# Recognizing a strand edge on Trichoderma SSCRP

The binder covers an exposed β-strand edge on the SSCRP protein of Trichoderma, along with the aromatic, aliphatic and charged side chains around it. All structures here are computer models, and every effect on binding is predicted by evaluating them, not measured.

Target sequence: MQLFAVFAAATTLIAGSNALFIPRNIHVADFRLFSDEGCYNGNLGVWTVIDDDFKNGECKGLNDSEPKSLSLTDINKGCTVTAYTDEKCTKGKKDFTKGHCYDNKAGWKAWSMKCDYKD

Starting minibinder, 74 residues: GKGGPMRGFLDYKQFERIWDELEELGVEEMPEEEVKERFIAILRNDPDFRDTPEIQDNLDEVFEQFLEFLRRLR

Backbone model:
């Protein structure tokens, strides 16, 4: 796996094809979301985060999801993801680690991310 | 951008694995319609996906998510 600095971003289009082959962004994390506690029932799907989706420390909403449980299934080395129980990232702060299920009966409402390699 | 993470039925590693399989078939030179047929065939036959109703009932939508994965993540 290449580290990240892929120079091929300049070749985003190929005649006779759609943009099927050149990655533009760095994958950072995946969350599995559930409408019930326990990370089992109420599967709401997967929320995939790329480098372009956030700035370090930026408070971002989970919007229509408001899951009662989250599971962090993948995250890049040097990155930390945090969830909150309010929309302004001031309450219920919880840093997530891979492989654990995190419950909140009222529903998680916001998230933030910080990666060492970002400004 | 549109802003915000991509939502879907599959995670990054699952899409990447499907892409690796498709890449071996030479899909970079195929029209999107043919790529879709091959993508759906993988979802219908692979044990990781064939028994998951959320995926099987939404194959067209999962393909659209795969295209977004390719545009944003691959």
């Amino acid at each position: 796996m290449q580290l990240f600095a892929v120079f091929a971003a300049a070749t985003t289009l190929i005649a006779g094809s759609n943009a099927l082959f050149i990655p533009r962004n760095i994958h950072v994390a995946d969350f599995r979301l559930f409408s019930d506690e326990g990370c089992y029932n109420g599967n709401l799907g997967v929320w995939t985060v790329i480098d372009d989706d956030f700035k370090n420390g930026e408070c971002k909403g989970l919007n229509d999801s408001e899951p009662k449980s989250l599971s962090l299934t993948d995250i890049n080395k040097g990155c930390t993801v945090t969830a909150y129980t309010d929309e302004k990232c001031t309450k219920g702060k919880k840093d997530f680690t891979k492989g654990h299920c995190y419950d909140n009966k009222a529903g998680w409402k916001a998230w933030s991310m910080k990666c060492d390699y970002k400004d | 951008g549109k802003g915000g993470p991509m939502r879907g039925f599959l995670d990054y590693k699952q899409f990447e694995r499907i892409w690796d399989e498709l890449e071996e078939l030479g899909v970079e030179e195929m029209p999107e319609e043919e790529v879709k047929e091959r993508f759906i065939a993988i979802l219908r036959n692979d044990p990781d996906f064939r028994d998951t109703p959320e995926i099987q009932d939404n194959l067209d939508e999962v393909f659209e998510q795969f295209l977004e994965f390719l545009r944003r993540l691959r």

Residues belong to the binder unless marked as the target's. Initially, Met6 and Gly8 form backbone hydrogen bonds with target Thr48 and Val46, while Pro5 and Arg7 rest against target Trp47. Asp11, Lys13 and Arg72 form salt bridges with target Arg32, Asp74 and Asp53, respectively. Each design is made from, and compared with, the incumbent, the best design so far.

## The strand edge and its flanks

Leu10Ile/Glu32Asn/Glu54Asp is predicted to boost binding and becomes the incumbent. The binder shifts, bringing Asn32, Phe63 and Leu67 against target Leu3. Asp54 hydrogen-bonds to target Asn43, which glutamate only grazed, while position 10 stays peripheral. Burying the target leucine plausibly helps, but no single swap can take the credit.

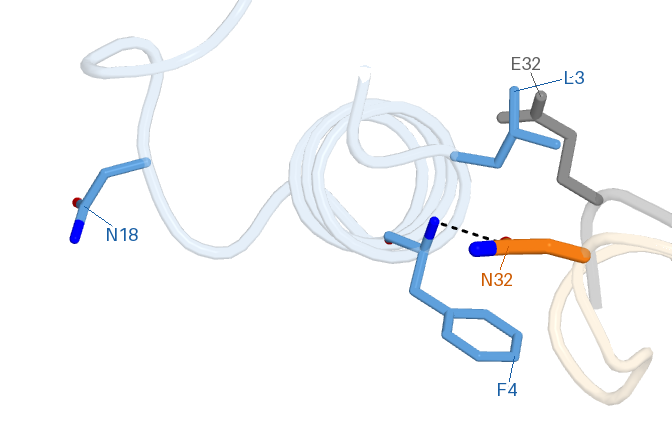
Glu32Asn near target Leu3, Phe4 and Asn18, with the old side chain gray, the new one orange and target residues blue. Each close-up shows one of several predicted models, with close polar atoms joined by dashes; a bond that most other predictions lack is treated as absent in the text.

Met6Phe ranks lower. Methionine lies against target Thr48 and pairs with its backbone; phenylalanine meets target Trp47 instead. As the binder moves, Pro5 loses target Trp111 and Phe63 loses target Leu3. The rigid ring seems to fit poorly within the paired strands.

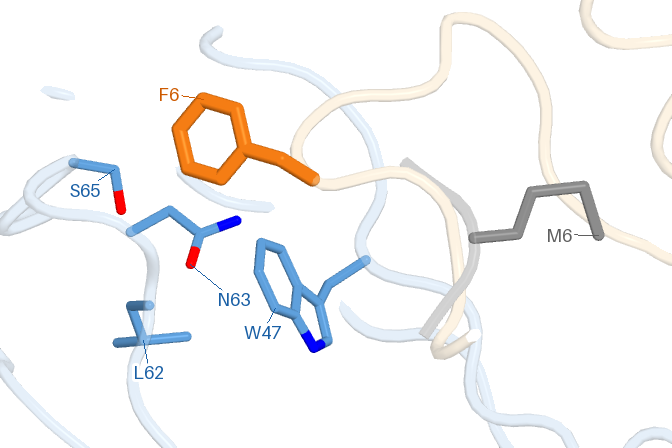
Met6Phe near target Trp47 and Leu62, with the old binder laid onto the new pose.

## Around the N-terminal loop and C-terminal helix

Arg72Ser brings a large predicted loss. The incumbent's Arg72 has a backbone hydrogen bond to target Asn25, whereas the serine design cannot be placed reliably. Arginine's reach and positive charge may matter beside the target's acidic loop.

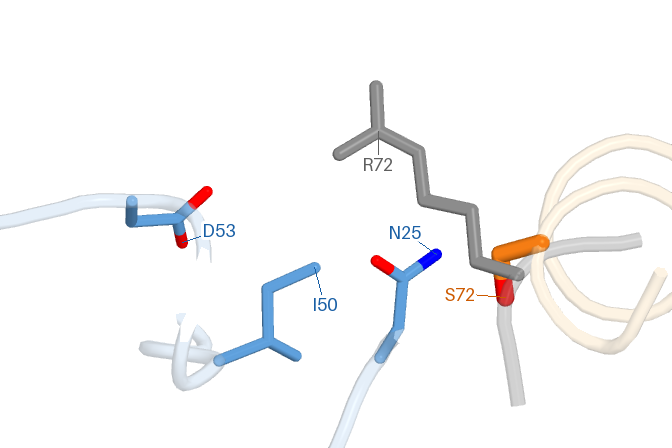
Arg72Ser with target Asn25, Ile50 and Asp53.

Pro5Tyr/Glu64Lys is expected to hurt badly, and its position on the target is uncertain. Pro5 nestles among target Trp47, Val49, Asp53 and Trp111, while Glu64 has no stable partner. Losing proline's compact ring from this aromatic niche is the likelier cause, though the charge reversal may contribute.

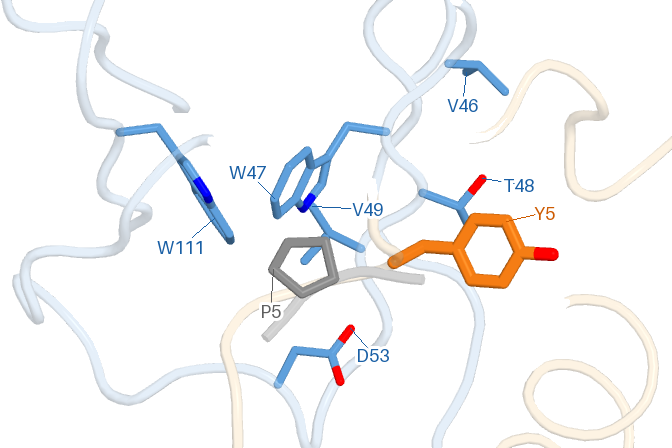
Pro5Tyr among target Trp47, Val49, Asp53 and Trp111.

With Gly4Lys/Phe69His/Leu70Tyr, predicted binding is reduced. Position 4 remains marginal and His69 keeps phenylalanine's contact with target Thr48, but Tyr70 loses leucine's hold on target Phe7. Asn32 and Phe63 also leave target Leu3 as the binder shifts, suggesting poorer coverage of the target's hydrophobic helix.

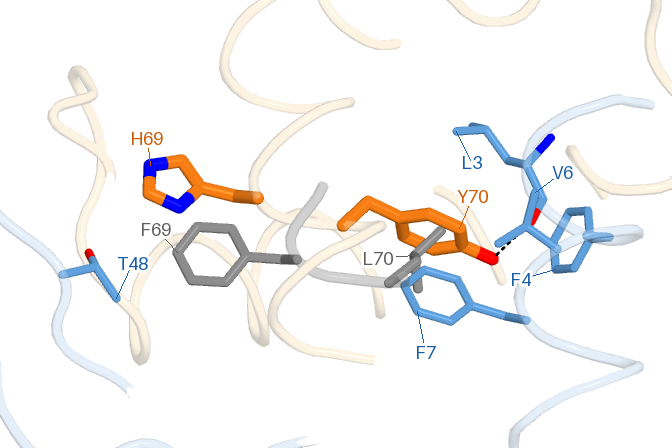
Leu70Tyr and Phe69His with target Leu3, Phe7 and Thr48.

Phe69His alone ranks far lower. Phenylalanine leans on target Thr48, and the smaller, more polar histidine leaves no dependable binding arrangement. The contacts do not explain why the preceding design tolerates it better.

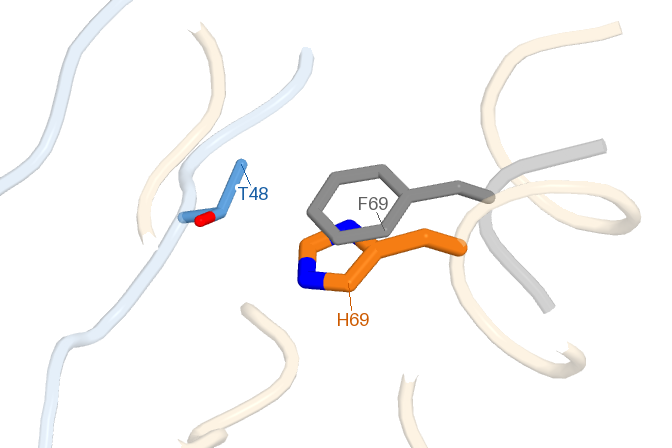
Phe69His beside target Thr48.

Arg7Phe/Tyr12Val/Arg72Ser is predicted to diminish binding sharply. The original residues meet target Trp47, His27 and Asn25, respectively; their replacements yield no trustworthy complex. Since Arg72Ser does comparable harm alone, little can be inferred about the other swaps.

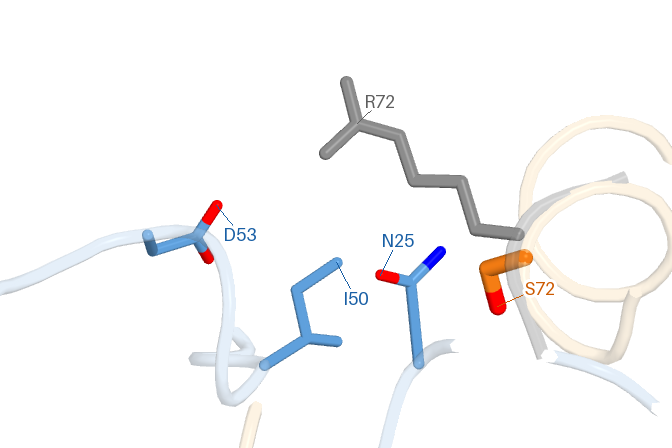
Arg72Ser near target Asn25, Ile50 and Asp53, with the variant laid onto the earlier design's pose.

## The paired strand and adjoining helix

For Pro5Lys/Arg7Leu/Phe9Met, the predicted loss is large. Lys5 and Leu7 take over the backbone bonds to target Thr48 and Val46, so the strand apparently slips by one residue. Met9 engages target Arg32 and Asn43 where phenylalanine made only glancing contacts, but this seems poor compensation for losing proline's fit against the target tryptophans.

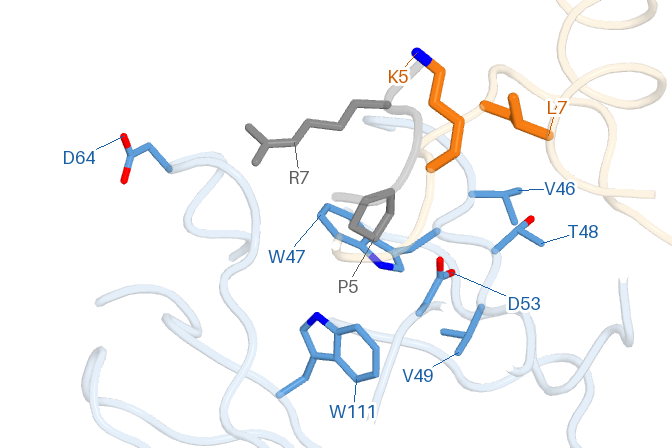
Pro5Lys and Arg7Leu with target Val46, Trp47, Thr48 and Trp111.

Tyr12Ile/Trp19Leu/Leu67Met is expected to hurt. Ile12 retains target His27 and adds target Asp30 and Asp74, Leu19 reaches target Phe7, and position 67 stays on target Leu3. Leu73, however, loses target Ile50. The added contacts may be worth less than that hydrophobic pairing, or removing tryptophan may unsettle the binder's fold.

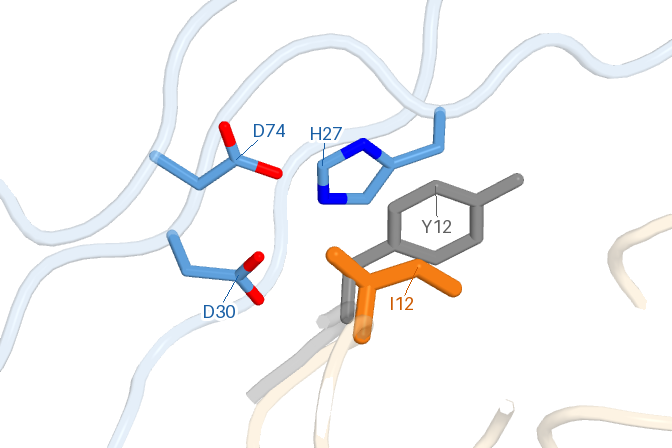
Tyr12Ile with target His27, Asp30 and Asp74.

## The periphery and target Asn43

Glu28Ser/Ile40Phe ranks higher and is carried forward. Neither position touches the target consistently, before or after, so the contacts leave this gain unexplained. An effect on the binder's own structure is possible.

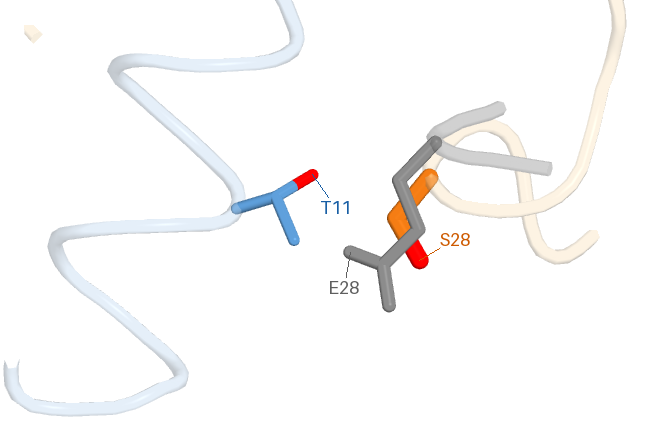
Glu28Ser with target Thr11.

Asp54Glu gives a predicted gain, returning the starting residue to the incumbent. Aspartate only brushes target Asn43 in this background, while glutamate settles against it, probably thanks to its extra methylene. The first design may therefore have improved despite its Glu54Asp swap.

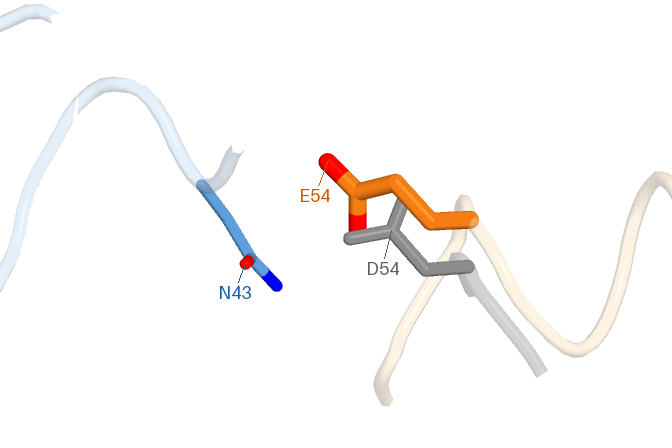
Asp54Glu beside target Asn43.

Thr52Gly/Glu54Asp is predicted to diminish binding. Gly52 gives up threonine's faint contact with target Asn43, and Asp54 again scarcely reaches that residue. This fits a preference for the longer acid, although glycine may also loosen its loop.

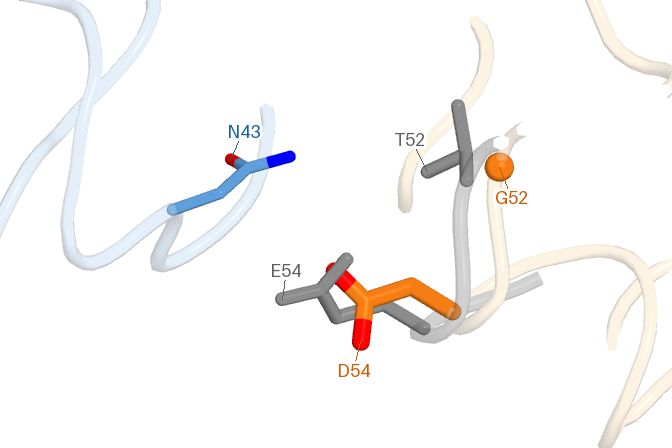
Glu54Asp and Thr52Gly near target Asn43.

## Target Thr48, Ile50 and their surroundings

Predicted binding is reduced with Glu64Asn/Leu73Met. Position 64 stays off the interface. Leu73 touches target Asn25, His27 and Ile50, whereas methionine keeps only the last of these and adds target Thr48. Branched leucine may fit the target's loop better.

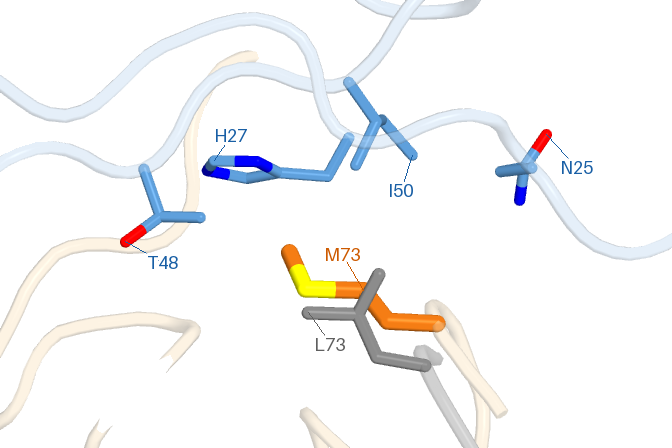
Leu73Met with target Asn25, His27, Thr48 and Ile50.

Met6Tyr/Arg7Phe/Leu73Thr ranks far lower, with no reliable placement. The swaps replace the partners of target Thr48, Trp47 and Ile50 together. An aromatic residue at position 6 recalls Met6Phe, but the individual effects cannot be separated.

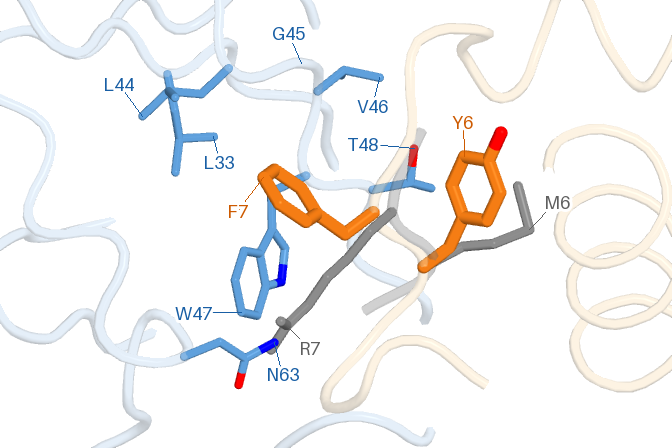
Met6Tyr and Arg7Phe along target Val46, Trp47 and Thr48.

Glu68Arg is expected to hurt greatly. Neither side chain holds a contact with the target, yet Phe9 loses target Asn43, Leu44 and Gly45, while Trp19 gains target Thr11 and Phe66 gains target Phe7. The charge reversal seems to act indirectly, by a route the contacts do not reveal.

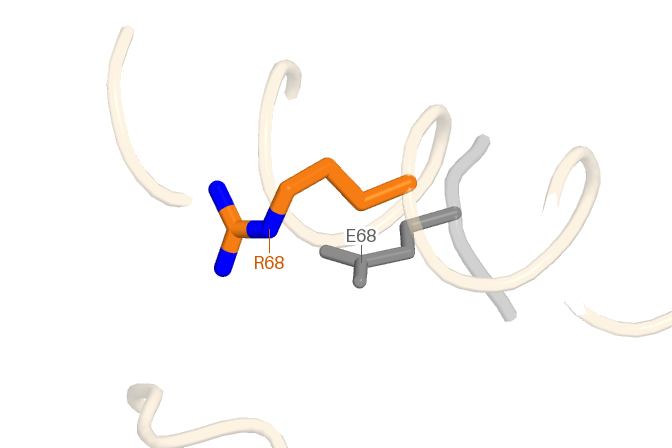
Glu68Arg, with no target residue close enough to draw.

Met6Ile is expected to help and joins the incumbent. Isoleucine preserves the backbone bond to target Thr48 while its packing moves from that residue to target Ile50. Its β-branched shape favors strands, which may explain why it suits a position where phenylalanine does not. Elsewhere, Gly1 and Arg72 engage target Asp52, though losses include Lys13's salt bridge to target Asp74 and Arg72's bond to target Asn25.

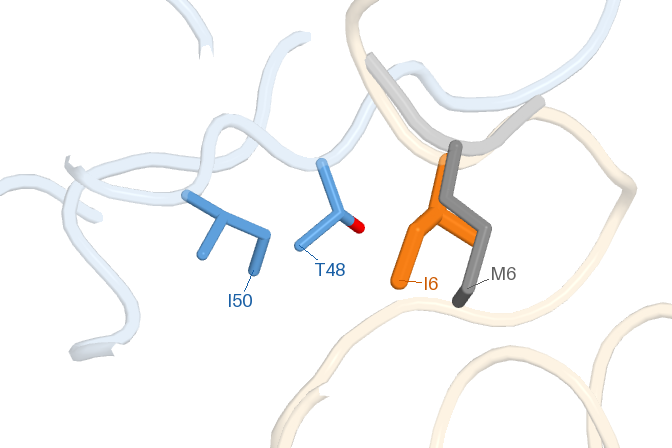
Met6Ile with target Thr48 and Ile50.

## The whole interface

The best design overall carries Met6Ile/Leu10Ile/Glu28Ser/Glu32Asn/Ile40Phe. It ranks far higher than the start, and its interface is confidently modelled.

Final sequence: GKGGPIRGFIDYKQFERIWDELEELGVSEMPNEEVKERFFAILRNDPDFRDTPEIQDNLDEVFEQFLEFLRRLR

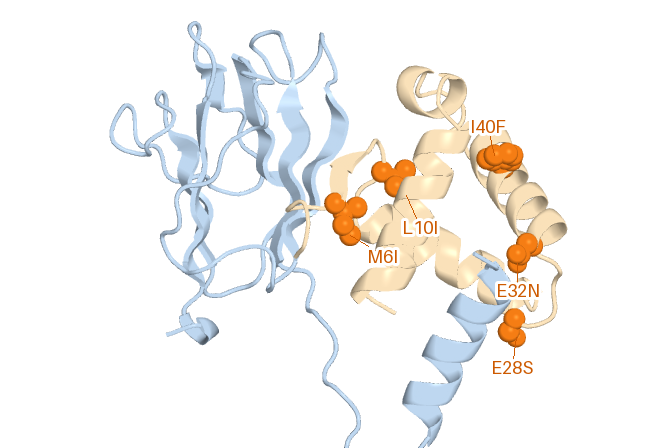
The final complex, with the target pale blue, the binder pale orange and side chains that differ from the start as orange spheres.

The predictions favor a strand paired through positions 6 and 8 with target Thr48 and Val46. Along it, they favor compact Pro5 against the target tryptophans, β-branched Ile6 on target Ile50 and long Arg7 over target Trp47. Single swaps also support Glu54 reaching target Asn43, nonpolar Phe69 on target Thr48 and positive Arg72 beside target Asp52 and Asp53.

Evidence for the flanking patches, as for Pro5 and Arg7, comes only from combined swaps. It favors Asn32, Phe63 and Leu67 around target Leu3, Leu70 on target Phe7 and Leu73 on target Ile50. The predictions disfavor aromatic residues at position 6, a slipped strand, shorter side chains at 54 or 72, histidine at 69, and arginine in place of Glu68, even though that position lies outside the contact surface.